User: The target is a bacterial CXXX repeat peptide modification system protein.

Target sequence: MRNQEDWKACRTCKKHGKKELVGQVTPEERDEIRFLYERKNGLLELSLTLNKLPEQELENSGLYHKLVHDISDISARFQRWWDEKSQTYRWKNVDGGSWEIDFDSCNIFLRQ

Starting antibody Fv: VH: QVQLQQSGADLVRPGASVKLSCTASGFTVSEDFMHWVKQRPEQGLEWIGRIHRTLGDTKYAPKFQDKATLTADTSSNTAYLQLSSLTSEDTAVYYCGRGLNSPSWGQGTTLTVSS VL: DIVMTQSQKLMSTSVGDRVSITCKASQIVNNYVAWYQQKPGQSPKPLIYLASTRNTGVPDRFTGSGSGTDFTLTINNVQSDDLADYFCLQGGTPPSTFGAGTKLELK

Backbone model:
Amino acid sequence: MRNQEDWKACRTCKKHGKKELVGQVTPEERDEIRFLYERKNGLLELSLTLNKLPEQELENSGLYHKLVHDISDISARFQRWWDEKSQTYRWKNVDGGSWEIDFDSCNIFLRQ
Amino acid sequence: QVQLQQSGADLVRPGASVKLSCTASGFTVSEDFMHWVKQRPEQGLEWIGRIHRTLGDTKYAPKFQDKATLTADTSSNTAYLQLSSLTSEDTAVYYCGRGLNSPSWGQGTTLTVSS
Amino acid sequence: DIVMTQSQKLMSTSVGDRVSITCKASQIVNNYVAWYQQKPGQSPKPLIYLASTRNTGVPDRFTGSGSGTDFTLTINNVQSDDLADYFCLQGGTPPSTFGAGTKLELK
Repeated sequence: MRNQEDWKACRTCKKHGKKELVGQVTPEERDEIRFLYERKNGLLELSLTLNKLPEQELENSGLYHKLVHDISDISARFQRWWDEKSQTYRWKNVDGGSWEIDFDSCNIFLRQ
Repeated sequence: QVQLQQSGADLVRPGASVKLSCTASGFTVSEDFMHWVKQRPEQGLEWIGRIHRTLGDTKYAPKFQDKATLTADTSSNTAYLQLSSLTSEDTAVYYCGRGLNSPSWGQGTTLTVSS
Repeated sequence: DIVMTQSQKLMSTSVGDRVSITCKASQIVNNYVAWYQQKPGQSPKPLIYLASTRNTGVPDRFTGSGSGTDFTLTINNVQSDDLADYFCLQGGTPPSTFGAGTKLELK
């Protein structure tokens, strides 16, 4: 599902669209994905600060390259979590839908 | 070793669209700024824009804002330049590059727009 | 857009000479200027970035200087292999812009 490779935790902030409870994960699994979500947000905030520098300086900054690689790595781990849990739990899935997690309840919703 | 391999020469008709490719080895396309430059005889070098796929940061020069679309595919390690509504003014050699300071540019793709 | 002006389109020189190629920006670009070399039939090759820092593998006879609006690429002890077009580029303010180029030829 194309939308599942996006930032699913961020999508729980959406107030619009129909959503349906389709499953649940364990608190340990919730903590795993919450950590990934929070780390990505922190890295993106740092990248916005560094992006105020001219690109020529960023291109030669080891700190910036490491930051970018860490964002790429965390994004891949985030998507892998969704892929693995959806295969394990086999939540209901529809074309054009996306899964969301509520961190407080550990509930998984399908948003259409 | 860093290398950029660009797609081969293309001949297209006015009004069409074309998608030029730039495949990298020795680095990850999605984790760097990938730049595109147009070169016409007598008009010199023009910066088209650049994309950073991981950060979701794409910028275009104003004259190319409605002409060009930059994308990148992480799985194939390839950057793309799509040009729409082609005219004879789009006949040029197009280069991709890893940053503007990088020693590696692609070999260039010659695009000819002719009726 | 920031205009990068290379006032000399063509420079003739001899092997062993010192040549200075100038580039003037229409507004302050600090040190965010790069220099490129392009030989006939080849893609552009970066020589200098951040106004004065030489790229890896570029001979030390190529030096960059300047800041603000006035920039210079100096080639000491010109060699026949230096026959090329030379372009400046500002990368500090989008859109990035190139000078029109200076062609270096040997007498």

Where does the antibody sit?

Reply: On a helical surface, around target Pro54 to Glu59 and Tyr64 to Ser72. Numbering runs sequentially along each chain, without an antibody scheme. Every structure and binding effect here, however plausible, is computed rather than measured.

User: Heavy-chain Thr54 and Leu55 flank target Val68, while heavy-chain Asp32 and light-chain Gly91 only graze the target. Would heavy-chain p.Asp32Leu + p.Thr54Ile + p.Leu55Ile + light-chain p.Gly91Ala bind less well than the start?

Reply: Yes, less well, by prediction. The mutant has no reliable pose, so contacts cannot explain the loss.

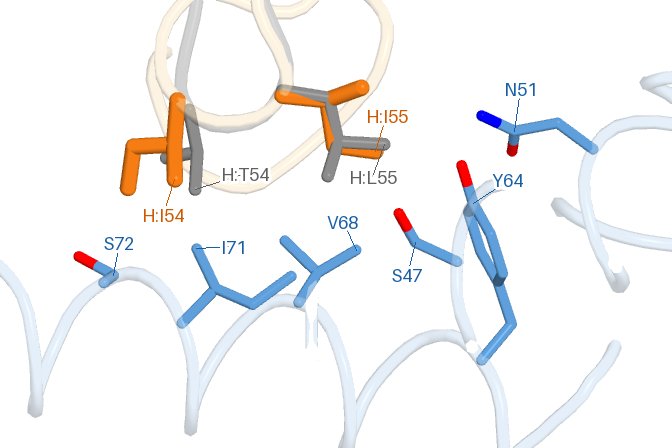
Heavy-chain p.Leu55Ile + p.Thr54Ile overlaid on the earlier pose near target Tyr64, Val68 and Ile71, with old side chains gray, new ones orange and target residues blue. These views use one predicted model apiece and draw its polar contacts as dashes; only those that persist from model to model count as bonds in the text.

User: Heavy-chain Asp57 brushes target Asn51. After p.Asp57Val, how well does the antibody bind?

Reply: Probably far better. Valine packs against target Ser47, Leu48 and Asn51, and heavy-chain Phe33 shifts onto target Leu58 and Glu59. This partly greasy patch seemingly prefers a compact hydrophobe to a carboxylate, which is costly to strip of water. This mutant becomes the working design.

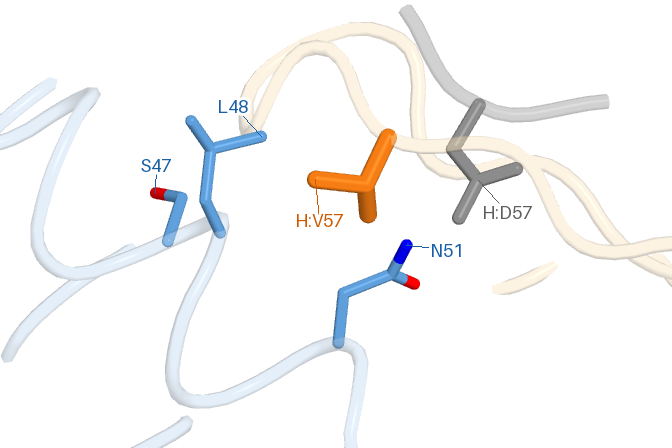
Heavy-chain p.Asp57Val beside target Ser47, Leu48 and Asn51.

User: Heavy-chain Thr54 touches target Ile71, Val57 holds its new patch, and Thr58 skims target Asn51. Is heavy-chain p.Thr54Ser + p.Val57Asp + p.Thr58Ser likely to be harmful?

Reply: Yes, likely very harmful, and no dependable pose emerges. Restoring the aspartate plausibly undoes the previous gain, though the serines may contribute.

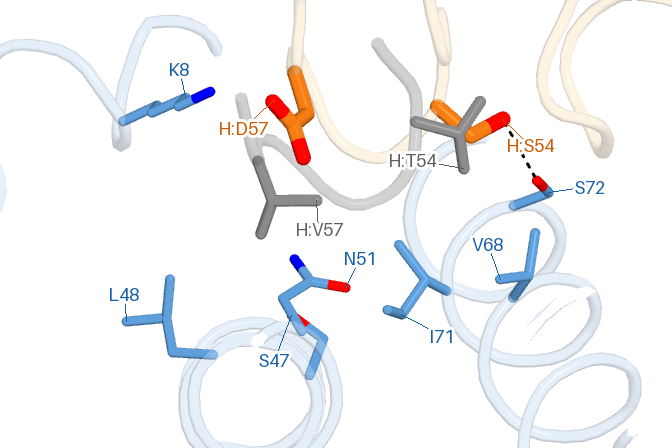
Heavy-chain p.Thr54Ser + p.Val57Asp near target Leu48, Asn51 and Ile71.

User: Heavy-chain Asn101 hydrogen-bonds to target Gln56, and light-chain Leu50 touches target Asn60. If heavy-chain p.Val57Asn + p.Asn101Ser + light-chain p.Leu50His were made, would binding suffer?

Reply: Yes, predicted binding suffers greatly. The serine bonds to target Glu59 and the histidine meets Gln56, but the new asparagine hardly reaches Asn51. Losing the valine's packing is a likely contributor.

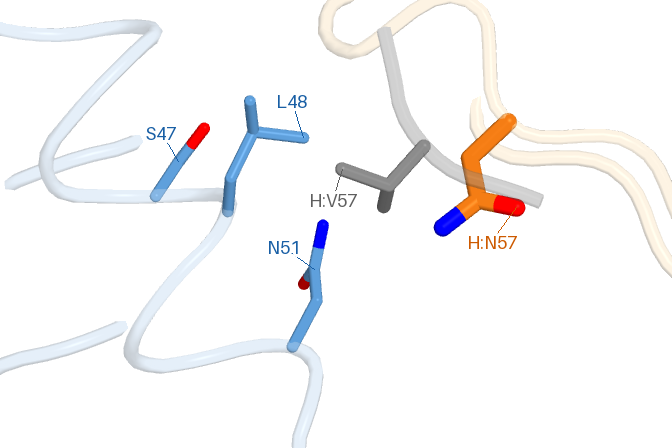
Heavy-chain p.Val57Asn beside target Ser47, Leu48 and Asn51.

User: Heavy-chain Arg53 makes no lasting contact. Would p.Arg53Phe bind less well than the working design?

Reply: Yes, far less well in the prediction. Phenylalanine makes none either, but neighbouring heavy-chain Thr54 loses target Ile71, and Leu55 loses target Ser47 and Leu67. The ring may disturb the CDR-H2 loop indirectly.

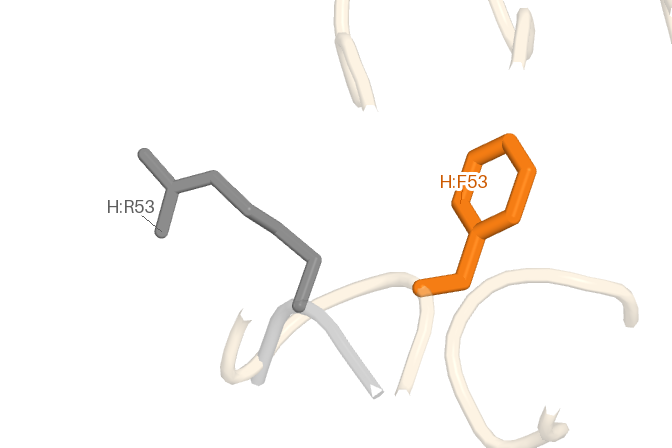
Heavy-chain p.Arg53Phe, with the old binder overlaid on the new pose and no target residue close enough to draw.

User: Heavy-chain Thr54 rests on target Ile71 and Thr58 grazes Asn51; heavy-chain Gly56 and light-chain Asn30 have no steady partners. After heavy-chain p.Thr54Val + p.Gly56Ile + p.Thr58Ser + light-chain p.Asn30Lys, how is binding?

Reply: Probably better. Valine covers target Val68 and Ile71, isoleucine reaches Leu44, and the serine's backbone bonds to Asn51; lysine stays clear. Extra hydrophobic burial is a reasonable explanation, though no substitution is isolated. All four join the working design.

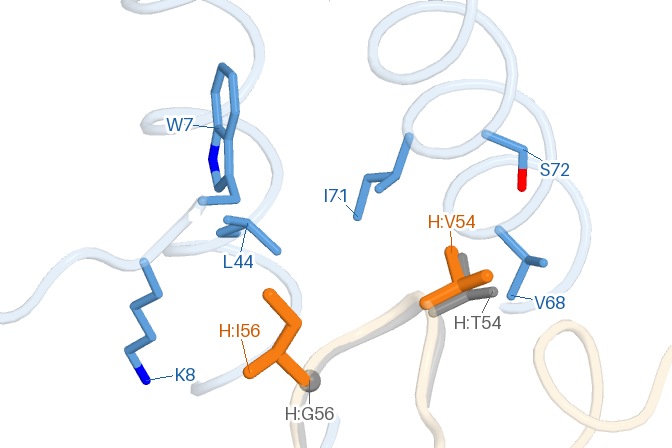
Heavy-chain p.Thr54Val + p.Gly56Ile near target Leu44, Val68 and Ile71.

User: Heavy-chain Phe33 contacts target Leu58, Glu59 and Tyr64. Heavy-chain His52 packs on target Val68 and hydrogen-bonds to Tyr64, and Ser58's backbone binds target Asn51. Is heavy-chain p.Phe33Ile + p.His52Leu + p.Ser58Tyr likely to hurt?

Reply: Yes, it is likely harmful. Most contacts persist, but leucine cannot keep the hydrogen bond to target Tyr64. That, or trading two rings for aliphatic side chains, may account for it.

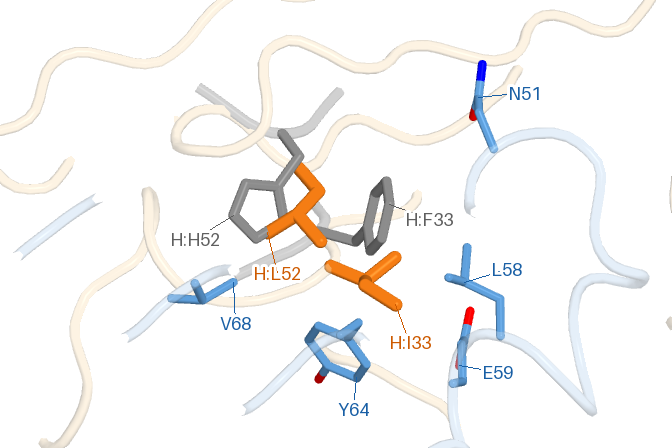
Heavy-chain p.Phe33Ile + p.His52Leu near target Leu58, Glu59 and Tyr64.

User: Heavy-chain Arg50 salt-bridges target Glu55, heavy-chain Val57 covers target Leu48, and light-chain Tyr32 hydrogen-bonds to target Glu57. Would binding suffer with heavy-chain p.Arg50Gln + p.Val57Ser + light-chain p.Tyr32Trp?

Reply: Yes, severely, as modelled. Glutamine and serine scarcely reach the target, and tryptophan keeps the packing without the hydrogen bond. Charge pairing, hydrophobic cover and a hydroxyl go together, so any could matter.

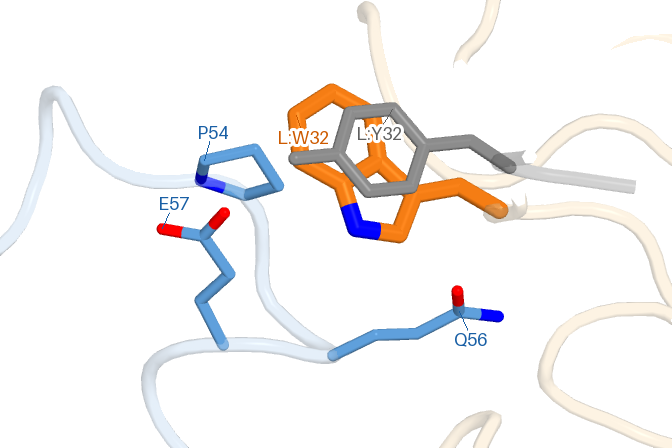
Light-chain p.Tyr32Trp by target Pro54, Gln56 and Glu57, with the old binder overlaid on the new pose.

User: Heavy-chain Leu55 nestles among target Ser47, Tyr64, Leu67 and Val68, and heavy-chain Ile56 touches target Leu44. Heavy-chain Asn101 and light-chain Gly92 make only glancing contact. Would heavy-chain p.Leu55Ile + p.Ile56Gly + p.Asn101Arg + light-chain p.Gly92Ser bind less well?

Reply: Yes, the prediction is much weaker. The new isoleucine keeps leucine's partners, arginine gains target Glu59 and Asn60, and serine adds little. Glycine abandons target Leu44, perhaps outweighing the gains.

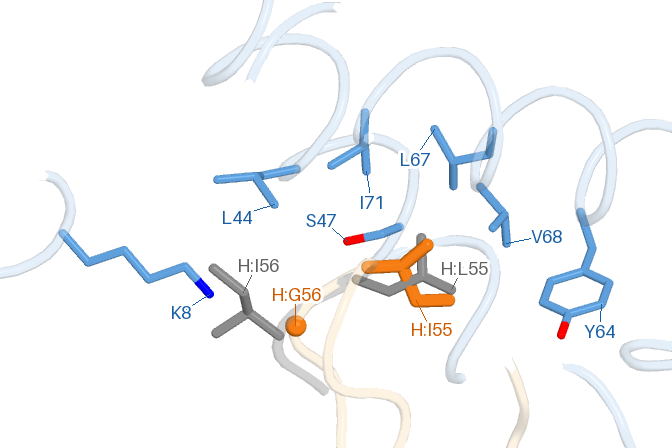
Heavy-chain p.Leu55Ile + p.Ile56Gly near target Leu44, Tyr64 and Leu67.

User: Heavy-chain Asp32 grazes target Tyr64, heavy-chain Arg53 has no partner, and light-chain Leu50 lies against target Gln56. How does the antibody bind after heavy-chain p.Asp32His + p.Arg53Met + light-chain p.Leu50Tyr?

Reply: Probably better. Tyrosine packs on target Gln56 and Asn60, hydrogen-bonding to the former's backbone and to the latter. A hydroxyl-bearing ring seems suited to this polar edge. Histidine and methionine touch little or nothing but could help indirectly. All three enter the working design.

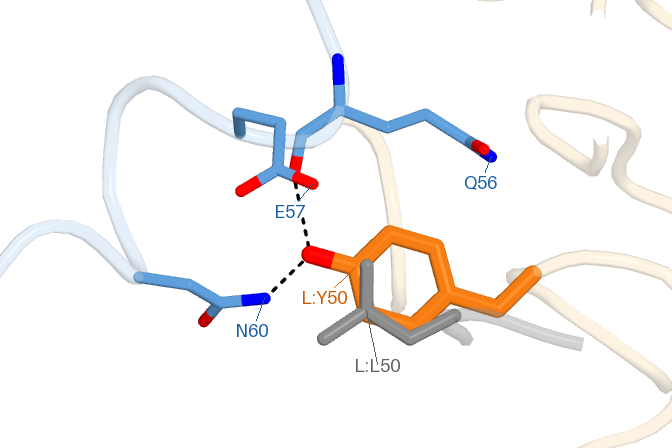
Light-chain p.Leu50Tyr beside target Gln56, Glu57 and Asn60.

User: Heavy-chain His32 skims target Glu59 and Tyr64, heavy-chain Val57 touches target Ser47 and Asn51, and light-chain Gly91 bonds backbone to backbone with target Glu55 and Gln56. Is heavy-chain p.His32Leu + p.Val57Ile + light-chain p.Gly91Lys likely to be harmful?

Reply: Yes, likely very harmful. Isoleucine keeps valine's contacts and leucine barely engages, but the pose shifts. Target Glu55 loses both that backbone bond and its salt bridge, perhaps because lysine crowds the approach.

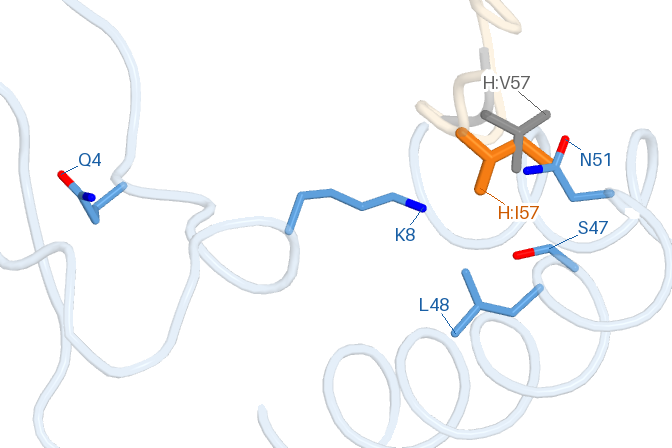
Heavy-chain p.Val57Ile near target Ser47, Leu48 and Asn51.

User: Heavy-chain Asn101 hydrogen-bonds to target Gln56, which light-chain Ala34 brushes, and light-chain Gly92 pairs with the backbone of target Glu55. If heavy-chain p.Asn101Arg + light-chain p.Ala34Pro + p.Gly92Ser were made, would binding suffer?

Reply: Yes, it is expected to. None of the replacements makes firm contact, and both CDR-L3 backbone bonds to target Glu55 disappear. This stretch appears to need a close polar fit.

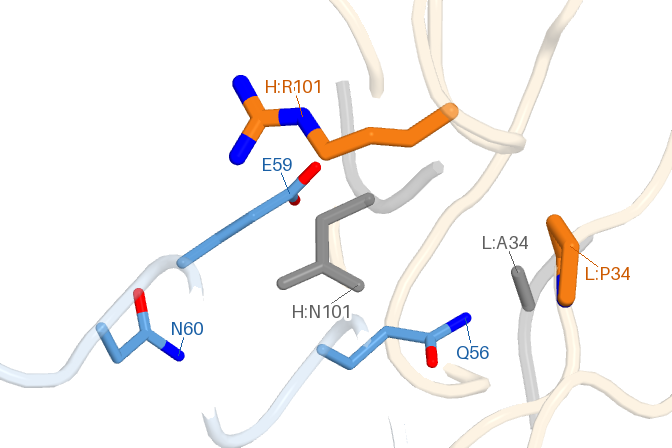
Heavy-chain p.Asn101Arg + light-chain p.Ala34Pro near target Gln56, Glu59 and Asn60.

User: Heavy-chain Val54 sits on target Val68 and Ile71. Would p.Val54Tyr bind less well?

Reply: Yes, far less well, by prediction. Tyrosine leaves target Val68 for Ile71 and Ser72. The ring is probably too large to settle where valine does.

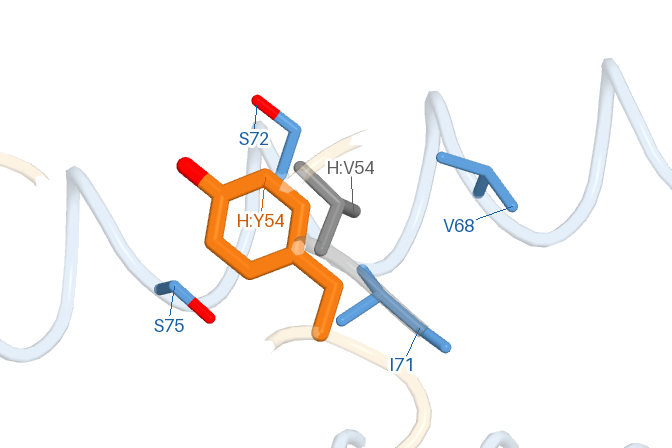
Heavy-chain p.Val54Tyr beside target Val68, Ile71 and Ser72.

User: Heavy-chain Phe33 lies against target Leu58, Glu59 and Tyr64. After p.Phe33Arg, how well does the antibody bind?

Reply: Probably far less well. Arginine salt-bridges target Glu55 and hydrogen-bonds to Asn51 and Tyr64, but the pose moves and the original packing goes. New polar bonds apparently cannot replace the aromatic fit.

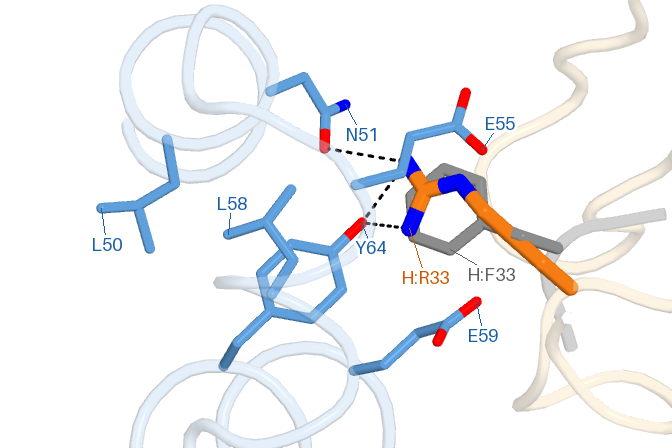
Heavy-chain p.Phe33Arg among target Glu55, Leu58 and Tyr64.

User: Light-chain Gly91 pairs with the backbone of target Glu55 and Gln56. Is p.Gly91Ile likely to do harm?

Reply: Yes, harm is likely. Isoleucine packs on target Gln56 but forfeits both backbone bonds. Having no side chain presumably lets glycine approach closely, consistent with the alanine and lysine mutants.

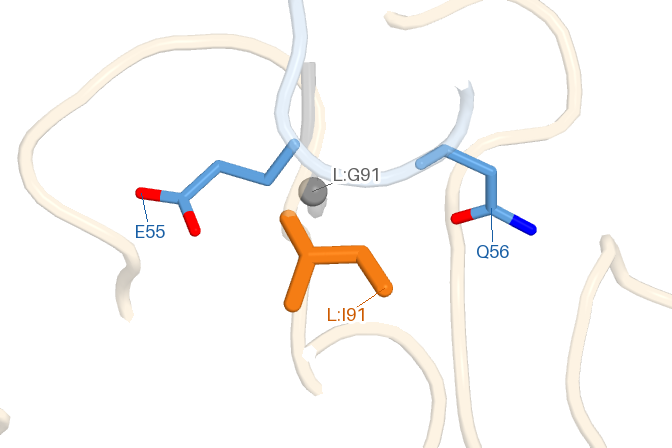
Light-chain p.Gly91Ile beside target Glu55 and Gln56.

User: Heavy-chain Phe33 packs on target Leu58, Glu59 and Tyr64, heavy-chain Lys59 and Gly99 hardly engage, and light-chain Tyr32 bonds to target Glu57. Would binding suffer with heavy-chain p.Phe33Leu + p.Lys59Gln + p.Gly99Arg + light-chain p.Tyr32Phe?

Reply: Yes, greatly, in the model. Glutamine gains target Asn51 and arginine Glu59, but leucine only grazes its neighbours and the new phenylalanine lacks the hydroxyl for Glu57. Either loss could contribute.

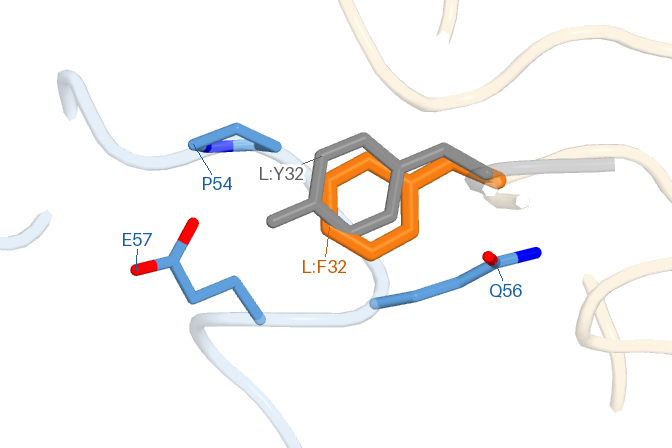
Light-chain p.Tyr32Phe beside target Pro54, Gln56 and Glu57.

User: Heavy-chain Leu55 contacts target Ser47, Tyr64, Leu67 and Val68. Would p.Leu55Val bind less well?

Reply: Yes, predicted binding is far weaker. Valine picks up target Ile71 but loses Tyr64 and Leu67, suggesting it is too short. Both isoleucine-containing mutants at this position also lose ground, so leucine's shape may matter too.

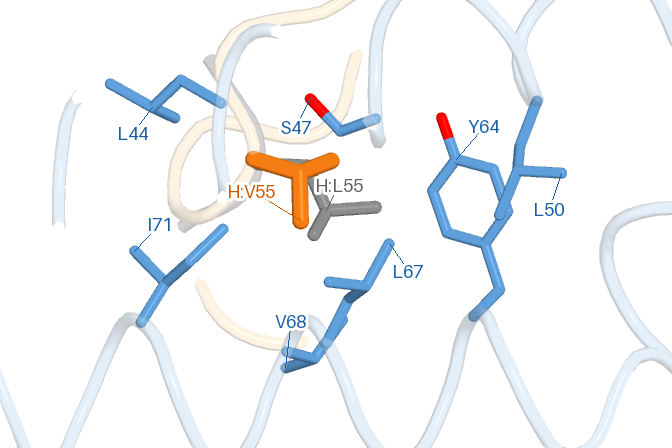
Heavy-chain p.Leu55Val near target Tyr64, Leu67 and Val68.

User: Heavy-chain Arg50 engages target Asn51, Glu55 and Leu58. Light-chain Val33 and Tyr50 bond to target Gln56, and light-chain Gly92 to target Glu55. After heavy-chain p.Arg50His + light-chain p.Val33Ile + p.Tyr50Val + p.Gly92Asp, how is binding?

Reply: Probably far worse. The pose shifts, histidine offers target Glu55 a hydrogen bond in place of the salt bridge, and the light-chain replacements scarcely touch. Aspartate may also be repelled by this acidic stretch.

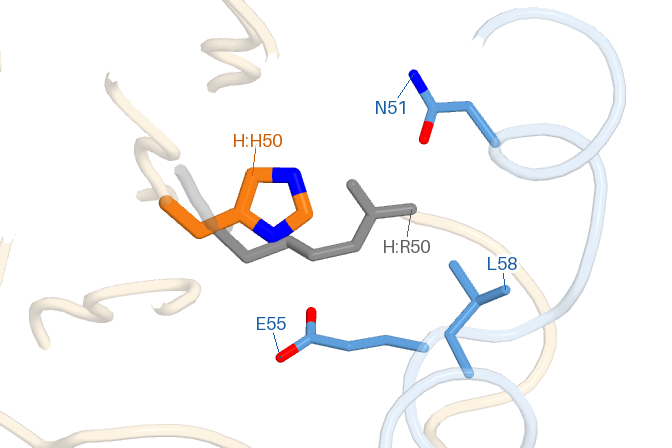
Heavy-chain p.Arg50His near target Asn51, Glu55 and Leu58.

User: Which design is best overall, and what does this target want?

Reply: The working design, which has a confidently modelled interface and is predicted to bind far better than the start. It carries heavy-chain p.Asp32His + p.Arg53Met + p.Thr54Val + p.Gly56Ile + p.Asp57Val + p.Thr58Ser + light-chain p.Asn30Lys + p.Leu50Tyr.

Final sequence: VH: QVQLQQSGADLVRPGASVKLSCTASGFTVSEHFMHWVKQRPEQGLEWIGRIHMVLIVSKYAPKFQDKATLTADTSSNTAYLQLSSLTSEDTAVYYCGRGLNSPSWGQGTTLTVSS VL: DIVMTQSQKLMSTSVGDRVSITCKASQIVKNYVAWYQQKPGQSPKPLIYYASTRNTGVPDRFTGSGSGTDFTLTINNVQSDDLADYFCLQGGTPPSTFGAGTKLELK

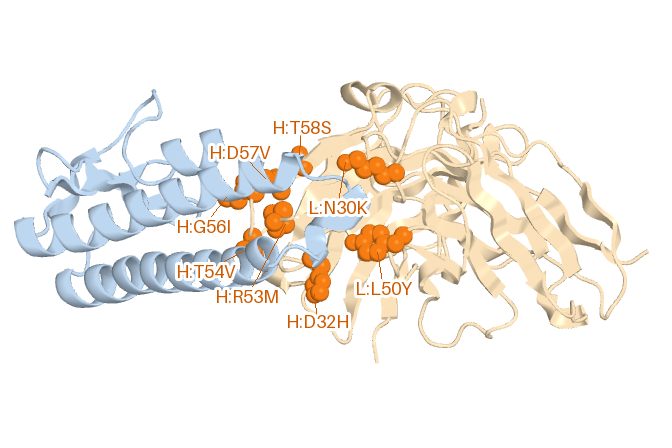
The final complex, with the target pale blue, the binder pale orange and side chains that differ from the start as orange spheres.

The predictions favor well-sized hydrophobes along CDR-H2: heavy-chain Val54 against target Val68 and Ile71, heavy-chain Leu55 reaching target Tyr64 and Leu67, heavy-chain Ile56 against target Trp7 and Leu44, and heavy-chain Val57 by target Ser47 and Asn51. Heavy-chain Phe33 supplies an aromatic face for target Leu58 and Tyr64, with heavy-chain His52 hydrogen-bonding alongside.

For the polar stretch from target Glu55 to Asn60, they favor the positive charge of heavy-chain Arg50 and hydrogen bonds from heavy-chain Asn101 and light-chain Tyr32 and Tyr50, though these are tested only in combinations. Light-chain Gly91 and Gly92 allow backbone pairing.

They disfavor polar residues at heavy-chain 57, large rings at heavy-chain 53 or 54, shortening heavy-chain Leu55, a charge replacing heavy-chain Phe33, and side chains on the two light-chain glycines.